Client: The target is xanthine-guanine phosphoribosyltransferase from Campylobacterota.

Target sequence: MRHYYDYEEFLQDCHSLTQQIDWEFDTIIGIARGGLTLSHLLGEYYNIREVYAINTIGYNDTKKLDHTEVFNIPDIKSAKNILLVDDIVDSGETLELVLKTLSTRYPHARLKTASLLYKETACIKPDWYVKHADVWIDFFWSDDLKKISSDKPLHSEL

Starting minibinder: QKLSPEQRARVLQLAREVDAAYEKEADQIEENAAKNGEDPAAELQRIKERLDRQEREYRRRLRQ

Structure prediction before any mutation:
Amino acid sequence: MRHYYDYEEFLQDCHSLTQQIDWEFDTIIGIARGGLTLSHLLGEYYNIREVYAINTIGYNDTKKLDHTEVFNIPDIKSAKNILLVDDIVDSGETLELVLKTLSTRYPHARLKTASLLYKETACIKPDWYVKHADVWIDFFWSDDLKKISSDKPLHSEL
Amino acid sequence: QKLSPEQRARVLQLAREVDAAYEKEADQIEENAAKNGEDPAAELQRIKERLDRQEREYRRRLRQ
């Protein structure tokens, strides 16, 4: 079973998220890729220019260990309150690792977490989320660009 | 689970007080570390975890 998560649903859920967040923050970090769209929109909404992204990479070691590494951690000297965002918290293992890594990397900063969707089986719960994920979620940003017909002009003239 | 406007204002004020307490304790830890030639990172992490835990528990109780 799959649910297509369109742009209108995204806007409504982002608005709901902003109404739930009861903490003042000065910096937003999005977990790439899925967190990037949310982090951008929140930056515009809160008028926060300090919007950053980080990357994670998972290994599937043939000798039995799955583990995740965090990279591209920005050098942020002035952050005091960092909102860490992702689109969905599924297992929670990535969020947990990133949170630990960033807390150590930014000892003067407090971090809190937000997502649009959360699976109740996750090992860690975000501080704020909008709704539960019960099925596979197809976010509009994953495939919508591929669906645009080449028969339609992108613009009326050049 | 929903907070009244007054409860929400109280949570925001609590969050500001936790932020201020962290800043004050962190400044003291940094000052002491500089005097002693020590790395403050572990102690900063401990106060951060303590204050975060205390705030989360208060927020959780307010929502029940």

Consultant: Every structure and binding effect here is a computer prediction, not a measurement.

Client: What does A15H, in the binder's first helix, do?

Consultant: It gives a predicted loss. Binder A15 only grazes target D22, W23 and R110. Histidine rests against W23, but binder R59 loses its hydrogen bond to the D22 backbone. The starting design remains the parent sequence.

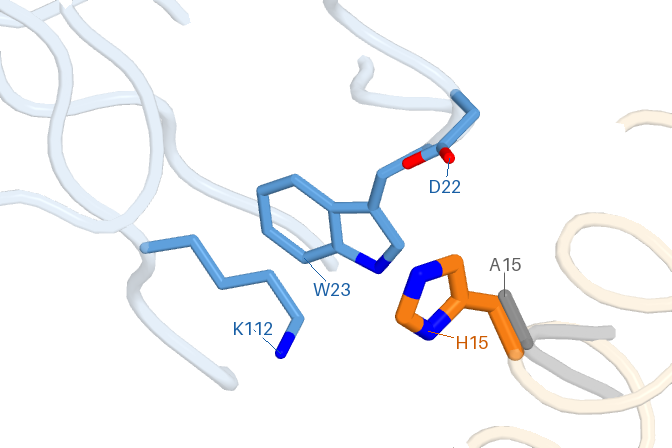
A15H near target D22, W23 and K112, with the old side chain gray, the new one orange and target residues blue. Only one of the repeated predictions is pictured each time, with dashes for its possible hydrogen bonds; the description keeps to bonds found in a majority of the models.

Client: And R8E in the first helix, with D52E in the second?

Consultant: The pair is predicted to be harmful and is dropped. Binder R8 hydrogen-bonds to the backbone of target Q19 and I21, while binder D52 forms a salt bridge with target R110. The variant cannot be placed reliably, and either mutation could be responsible.

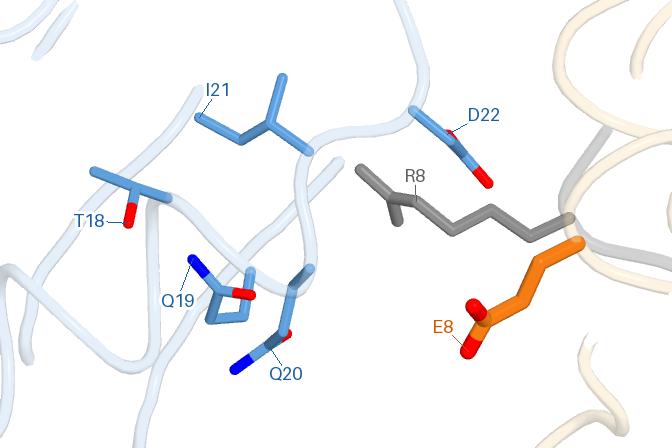
R8E beside target T18 through D22.

Client: What about L12F and K35R, both in the first helix?

Consultant: They are predicted to be harmless, without improving on the parent sequence, which stays. Phenylalanine extends leucine's contact with target D22 to W23 and E24. Neither side chain at binder position 35 engages the target consistently.

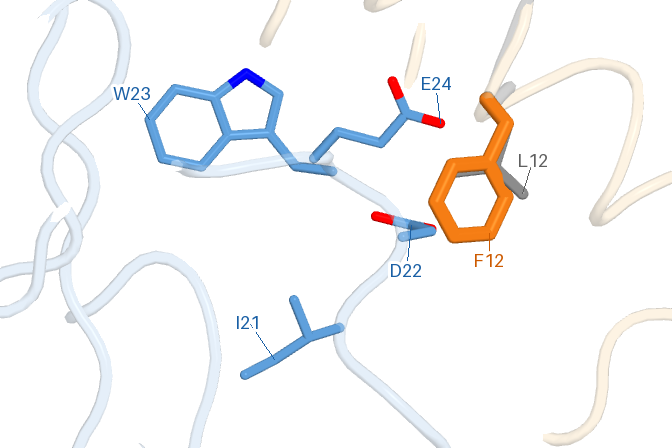
L12F beside target I21, D22, W23 and E24.

Client: Suppose L12F comes with L44A, in the second helix.

Consultant: That is a predicted gain, and both mutations are carried forward. Phenylalanine again spans target D22 to E24, and alanine keeps leucine's contact with target P107. Binder A26 and I29 now reach target H108, although some hydrogen bonds to target S103 disappear. The smaller residue may let the helices settle differently, but L44A is never tried alone.

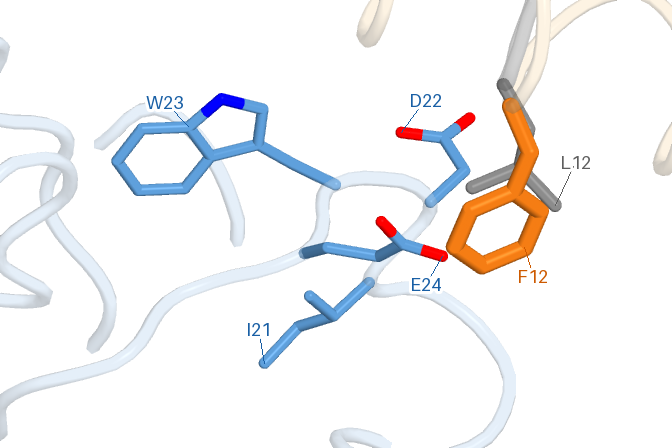
L12F with target I21 through E24.

Client: How does R8F fare?

Consultant: A large predicted loss rules it out. The ring leans on target D22 but cannot replace arginine's hydrogen bonds to the Q19 and I21 backbone, suggesting that this position needs a donor. Binder F12 also loses touch with target W23.

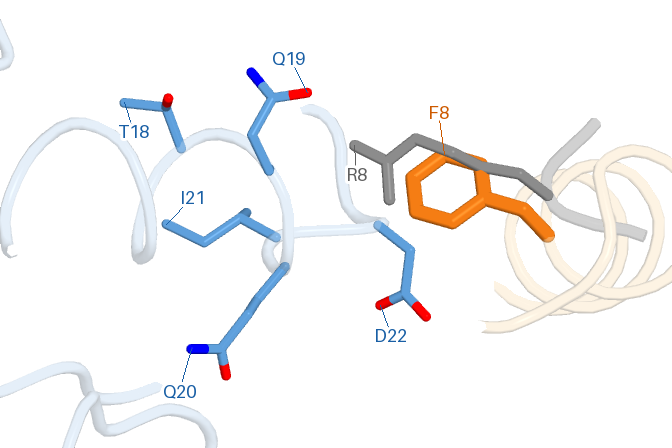
R8F beside target T18 through D22.

Client: What about K2R, in the binder's N-terminal loop?

Consultant: It is predicted to be neutral and is not adopted. Neither lysine nor arginine makes a lasting target contact there.

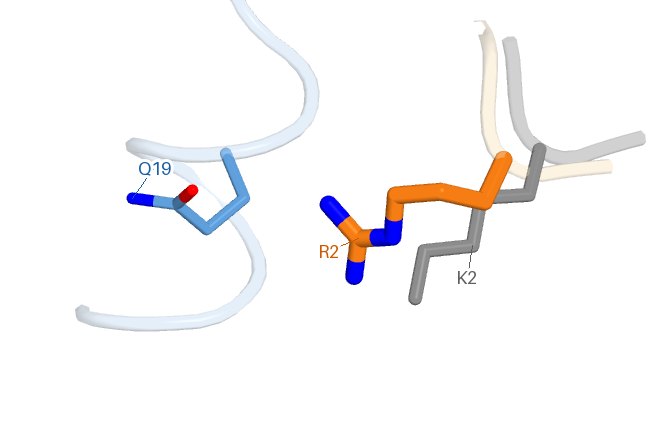
K2R with target Q19.

Client: And D19H, in the first helix?

Consultant: This step is predicted to be very harmful, so aspartate stays. Binder D19 hydrogen-bonds to target W23 and N81 and pairs with the charge of R110. With histidine, no dependable binding arrangement emerges, plausibly because a bulkier, mostly neutral ring cannot sustain that network.

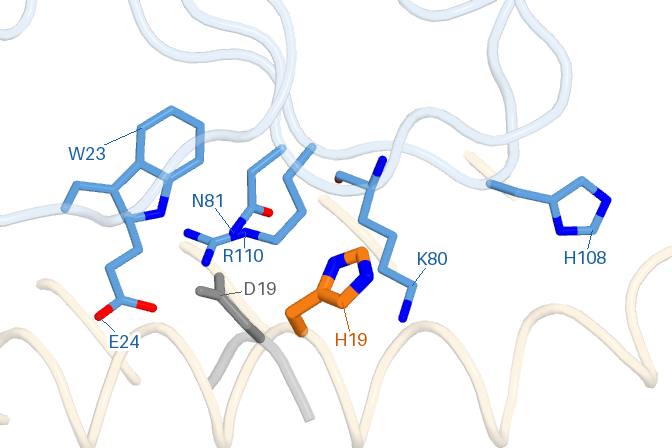
D19H among target residues including W23, N81 and R110.

Client: What happens with F12Y?

Consultant: The result is a predicted loss, and phenylalanine remains. Tyrosine keeps the contacts with target D22, W23 and E24 and adds a hydrogen bond to the I21 backbone, while binder R59 loses its bond to the D22 backbone. An added hydrogen bond need not improve the whole interface.

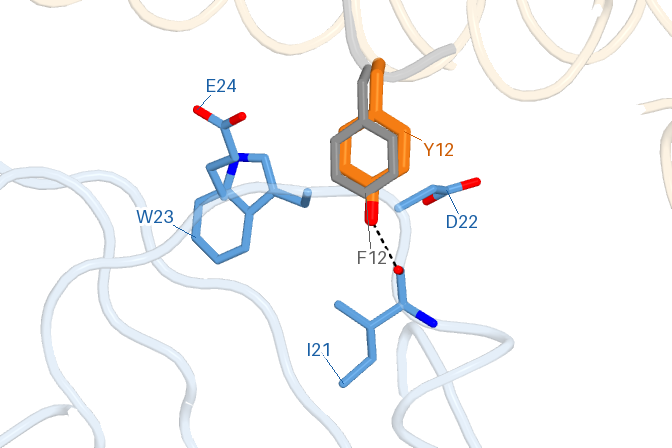
F12Y beside target I21 through E24.

Client: How about Y22N and K48H, one in each helix?

Consultant: Together they bring a large predicted loss and are discarded. Binder Y22 hydrogen-bonds to the backbone of target P107 and lies against H108, A109 and R110. Binder K48 bonds to the backbone of target S103, Y106 and A109. The variant has no trustworthy placement; the shorter side chains may fall short of these partners, though their effects cannot be separated.

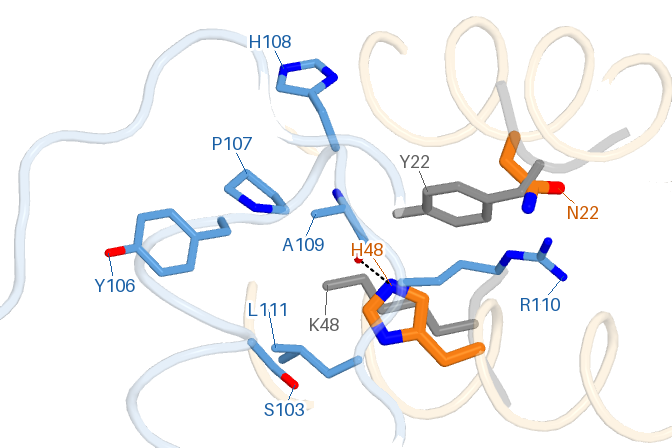
Y22N and K48H around target S103 and Y106 through L111.

Client: What does A41P do in the second helix?

Consultant: It is predicted to be very harmful, so alanine is retained. Binder A41 merely brushes target T104, yet proline leaves the binding arrangement uncertain. Its constrained backbone may disturb the helix.

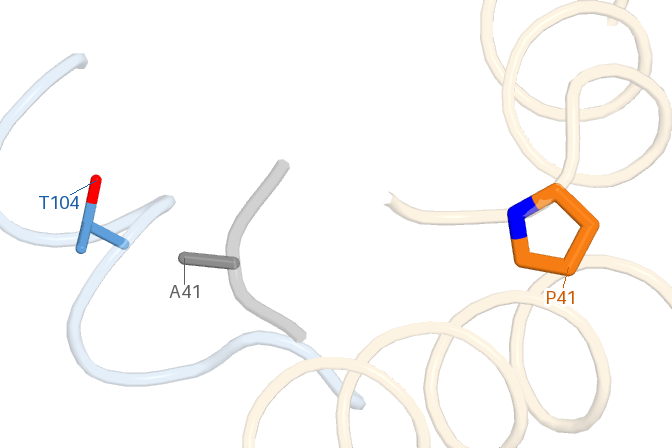
A41P near target T104, with the variant laid onto the parent's pose.

Client: And V11F in the first helix, with E49R in the second?

Consultant: Predicted binding is essentially unchanged, and neither is kept. Phenylalanine touches target D22 as valine does, and binder position 49 has no stable partner either way. Binder R8 gains a bond to the target T18 backbone and binder V18 meets target R110, but binder K48 and R59 give up contacts.

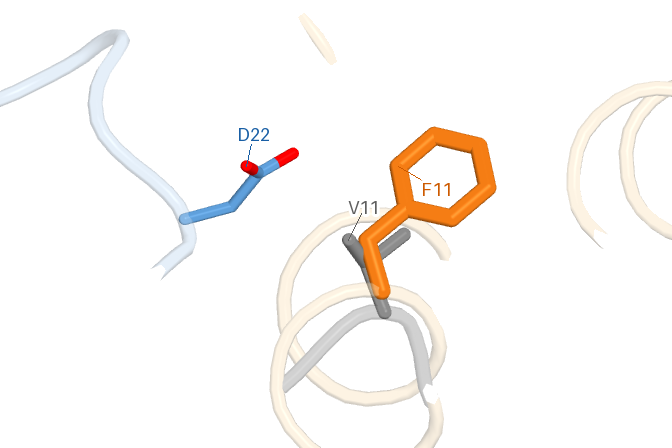
V11F beside target D22.

Client: What about V11M?

Consultant: Methionine is predicted to be helpful and joins the parent sequence. It still rests on target D22, while binder R8 adds contacts with target T18 and Q19, and binder V18 meets target R110. Its flexibility may allow a better fit, but the previous step shares some of these additions, so they explain the result only partly.

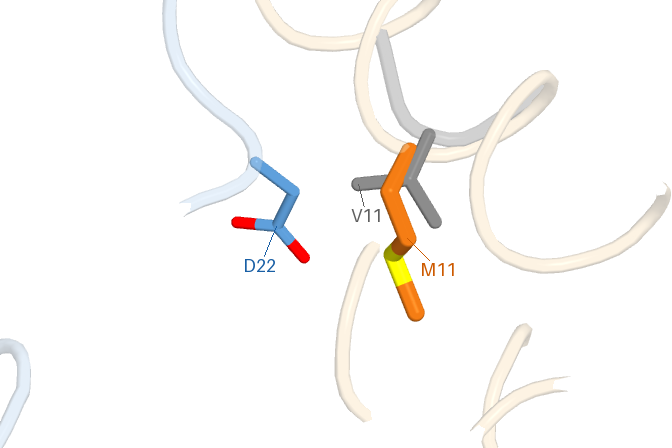
V11M beside target D22.

Client: What does K48A do?

Consultant: It produces a predicted loss, so lysine stays. Alanine gives up the hydrogen bonds to the backbone of target S103, Y106 and A109, along with the contact with P107. Lysine's long, positively charged side chain probably suits the carbonyls exposed where that target helix ends.

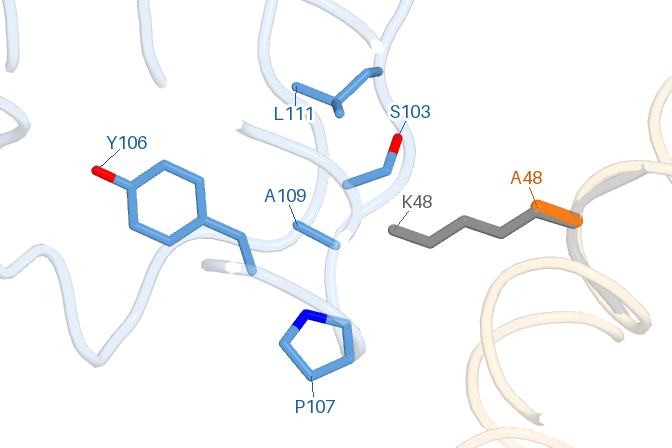
K48A near target S103, Y106, P107 and A109.

Client: And Y58K, in the second helix?

Consultant: This is a predicted gain, and it is carried forward. Neither tyrosine nor lysine holds a steady contact with the target, so the contacts do not explain it.

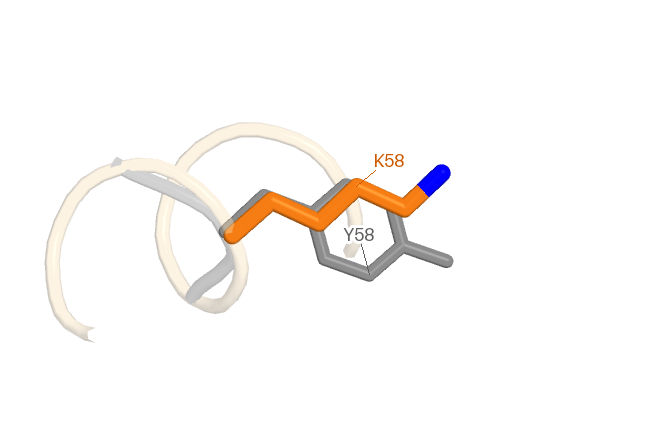
Y58K, with no target residue close enough to draw.

Client: How do K2R and A44Y do together?

Consultant: They are predicted to be harmful and are set aside. Binder position 2 still has no regular partner. Tyrosine keeps alanine's contact with target P107 and adds a hydrogen bond to H108. Since K2R alone looks neutral in an earlier parent sequence, bulk at position 44 is the likelier cause.

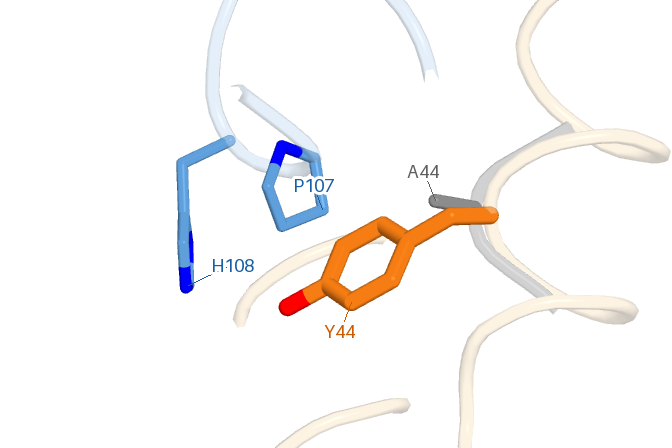
A44Y beside target P107 and H108.

Client: What about R8E with D19Q?

Consultant: The predicted loss is large, and the parent sequence stands. The variant finds no convincing placement. Glutamate cannot donate arginine's hydrogen bonds to the backbone of target T18, Q19 and I21, and glutamine lacks aspartate's charge for target R110. Both may contribute.

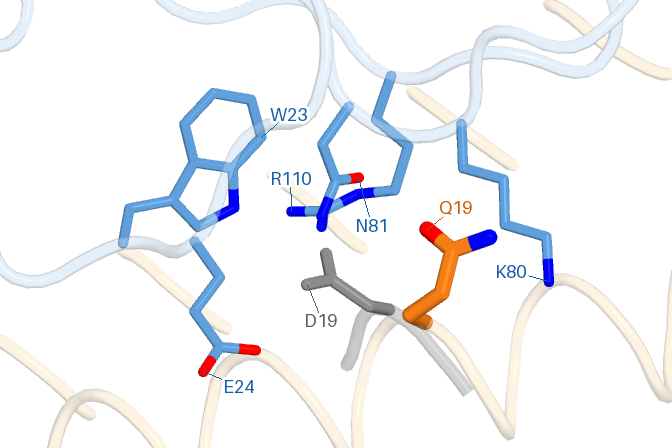
D19Q among target W23, E24, K80, N81 and R110.

Client: And A15H with Q45E, in the second helix?

Consultant: The combination is predicted to be harmless but no better, so it is not kept. Histidine preserves alanine's contact with target W23 and adds a hydrogen bond to D22, while binder R59 again loses its bond to that residue's backbone. Glutamate drops glutamine's faint contact with target S103. Both Q45E and the parent sequence differ from the first step, so the reason for the milder outcome is unclear.

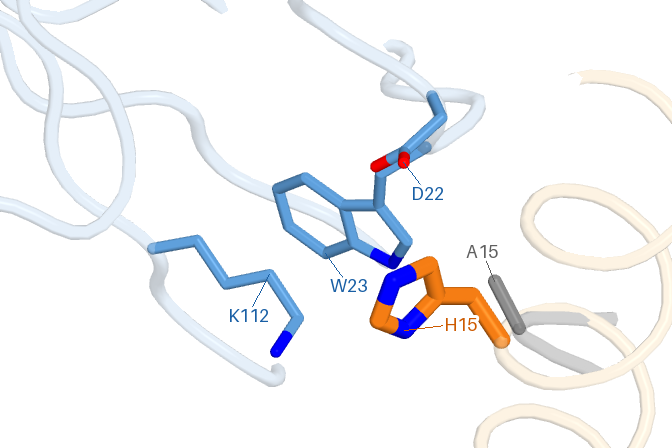
A15H with target D22, W23 and K112.

Client: Which design comes out best overall?

Consultant: The one carrying V11M, L12F, L44A and Y58K, with a large predicted gain over the start.

Final sequence: QKLSPEQRARMFQLAREVDAAYEKEADQIEENAAKNGEDPAAEAQRIKERLDRQEREKRRRLRQ

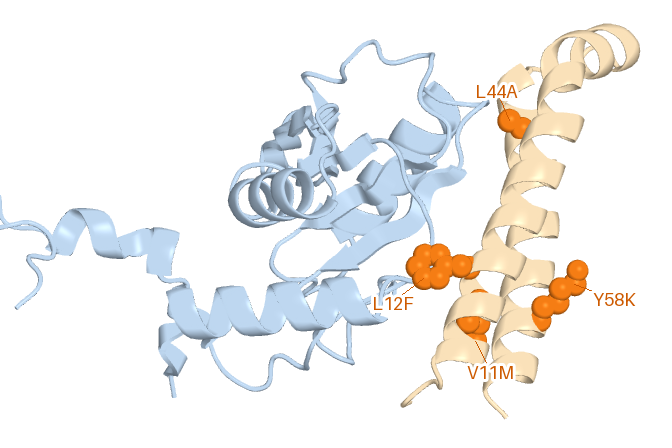
The final complex, with the target pale blue, the binder pale orange and side chains that differ from the start as orange spheres.

Client: So what does this target want from a binder?

Consultant: The predictions favor long, positive hydrogen-bond donors facing its backbone: binder R8 at target T18, Q19 and I21, and binder K48 at target S103, Y106 and A109. They also favor a compact acid, binder D19, beside target W23, N81 and R110. Single mutations support each of these.

Around those anchors, they favor binder M11 and F12 over the target's D22 to E24 loop, and a small residue, binder A44, against target P107. Binder Y22 covers the target's P107 to R110 stretch, and binder D52 and E55 pair with R110, though their individual contributions are not isolated. Binder K58 is favored for no evident interface reason.

The predictions argue against stripping the anchors of their charge, against tyrosine at binder position 12 or proline at 41, and probably against a bulky ring at 44.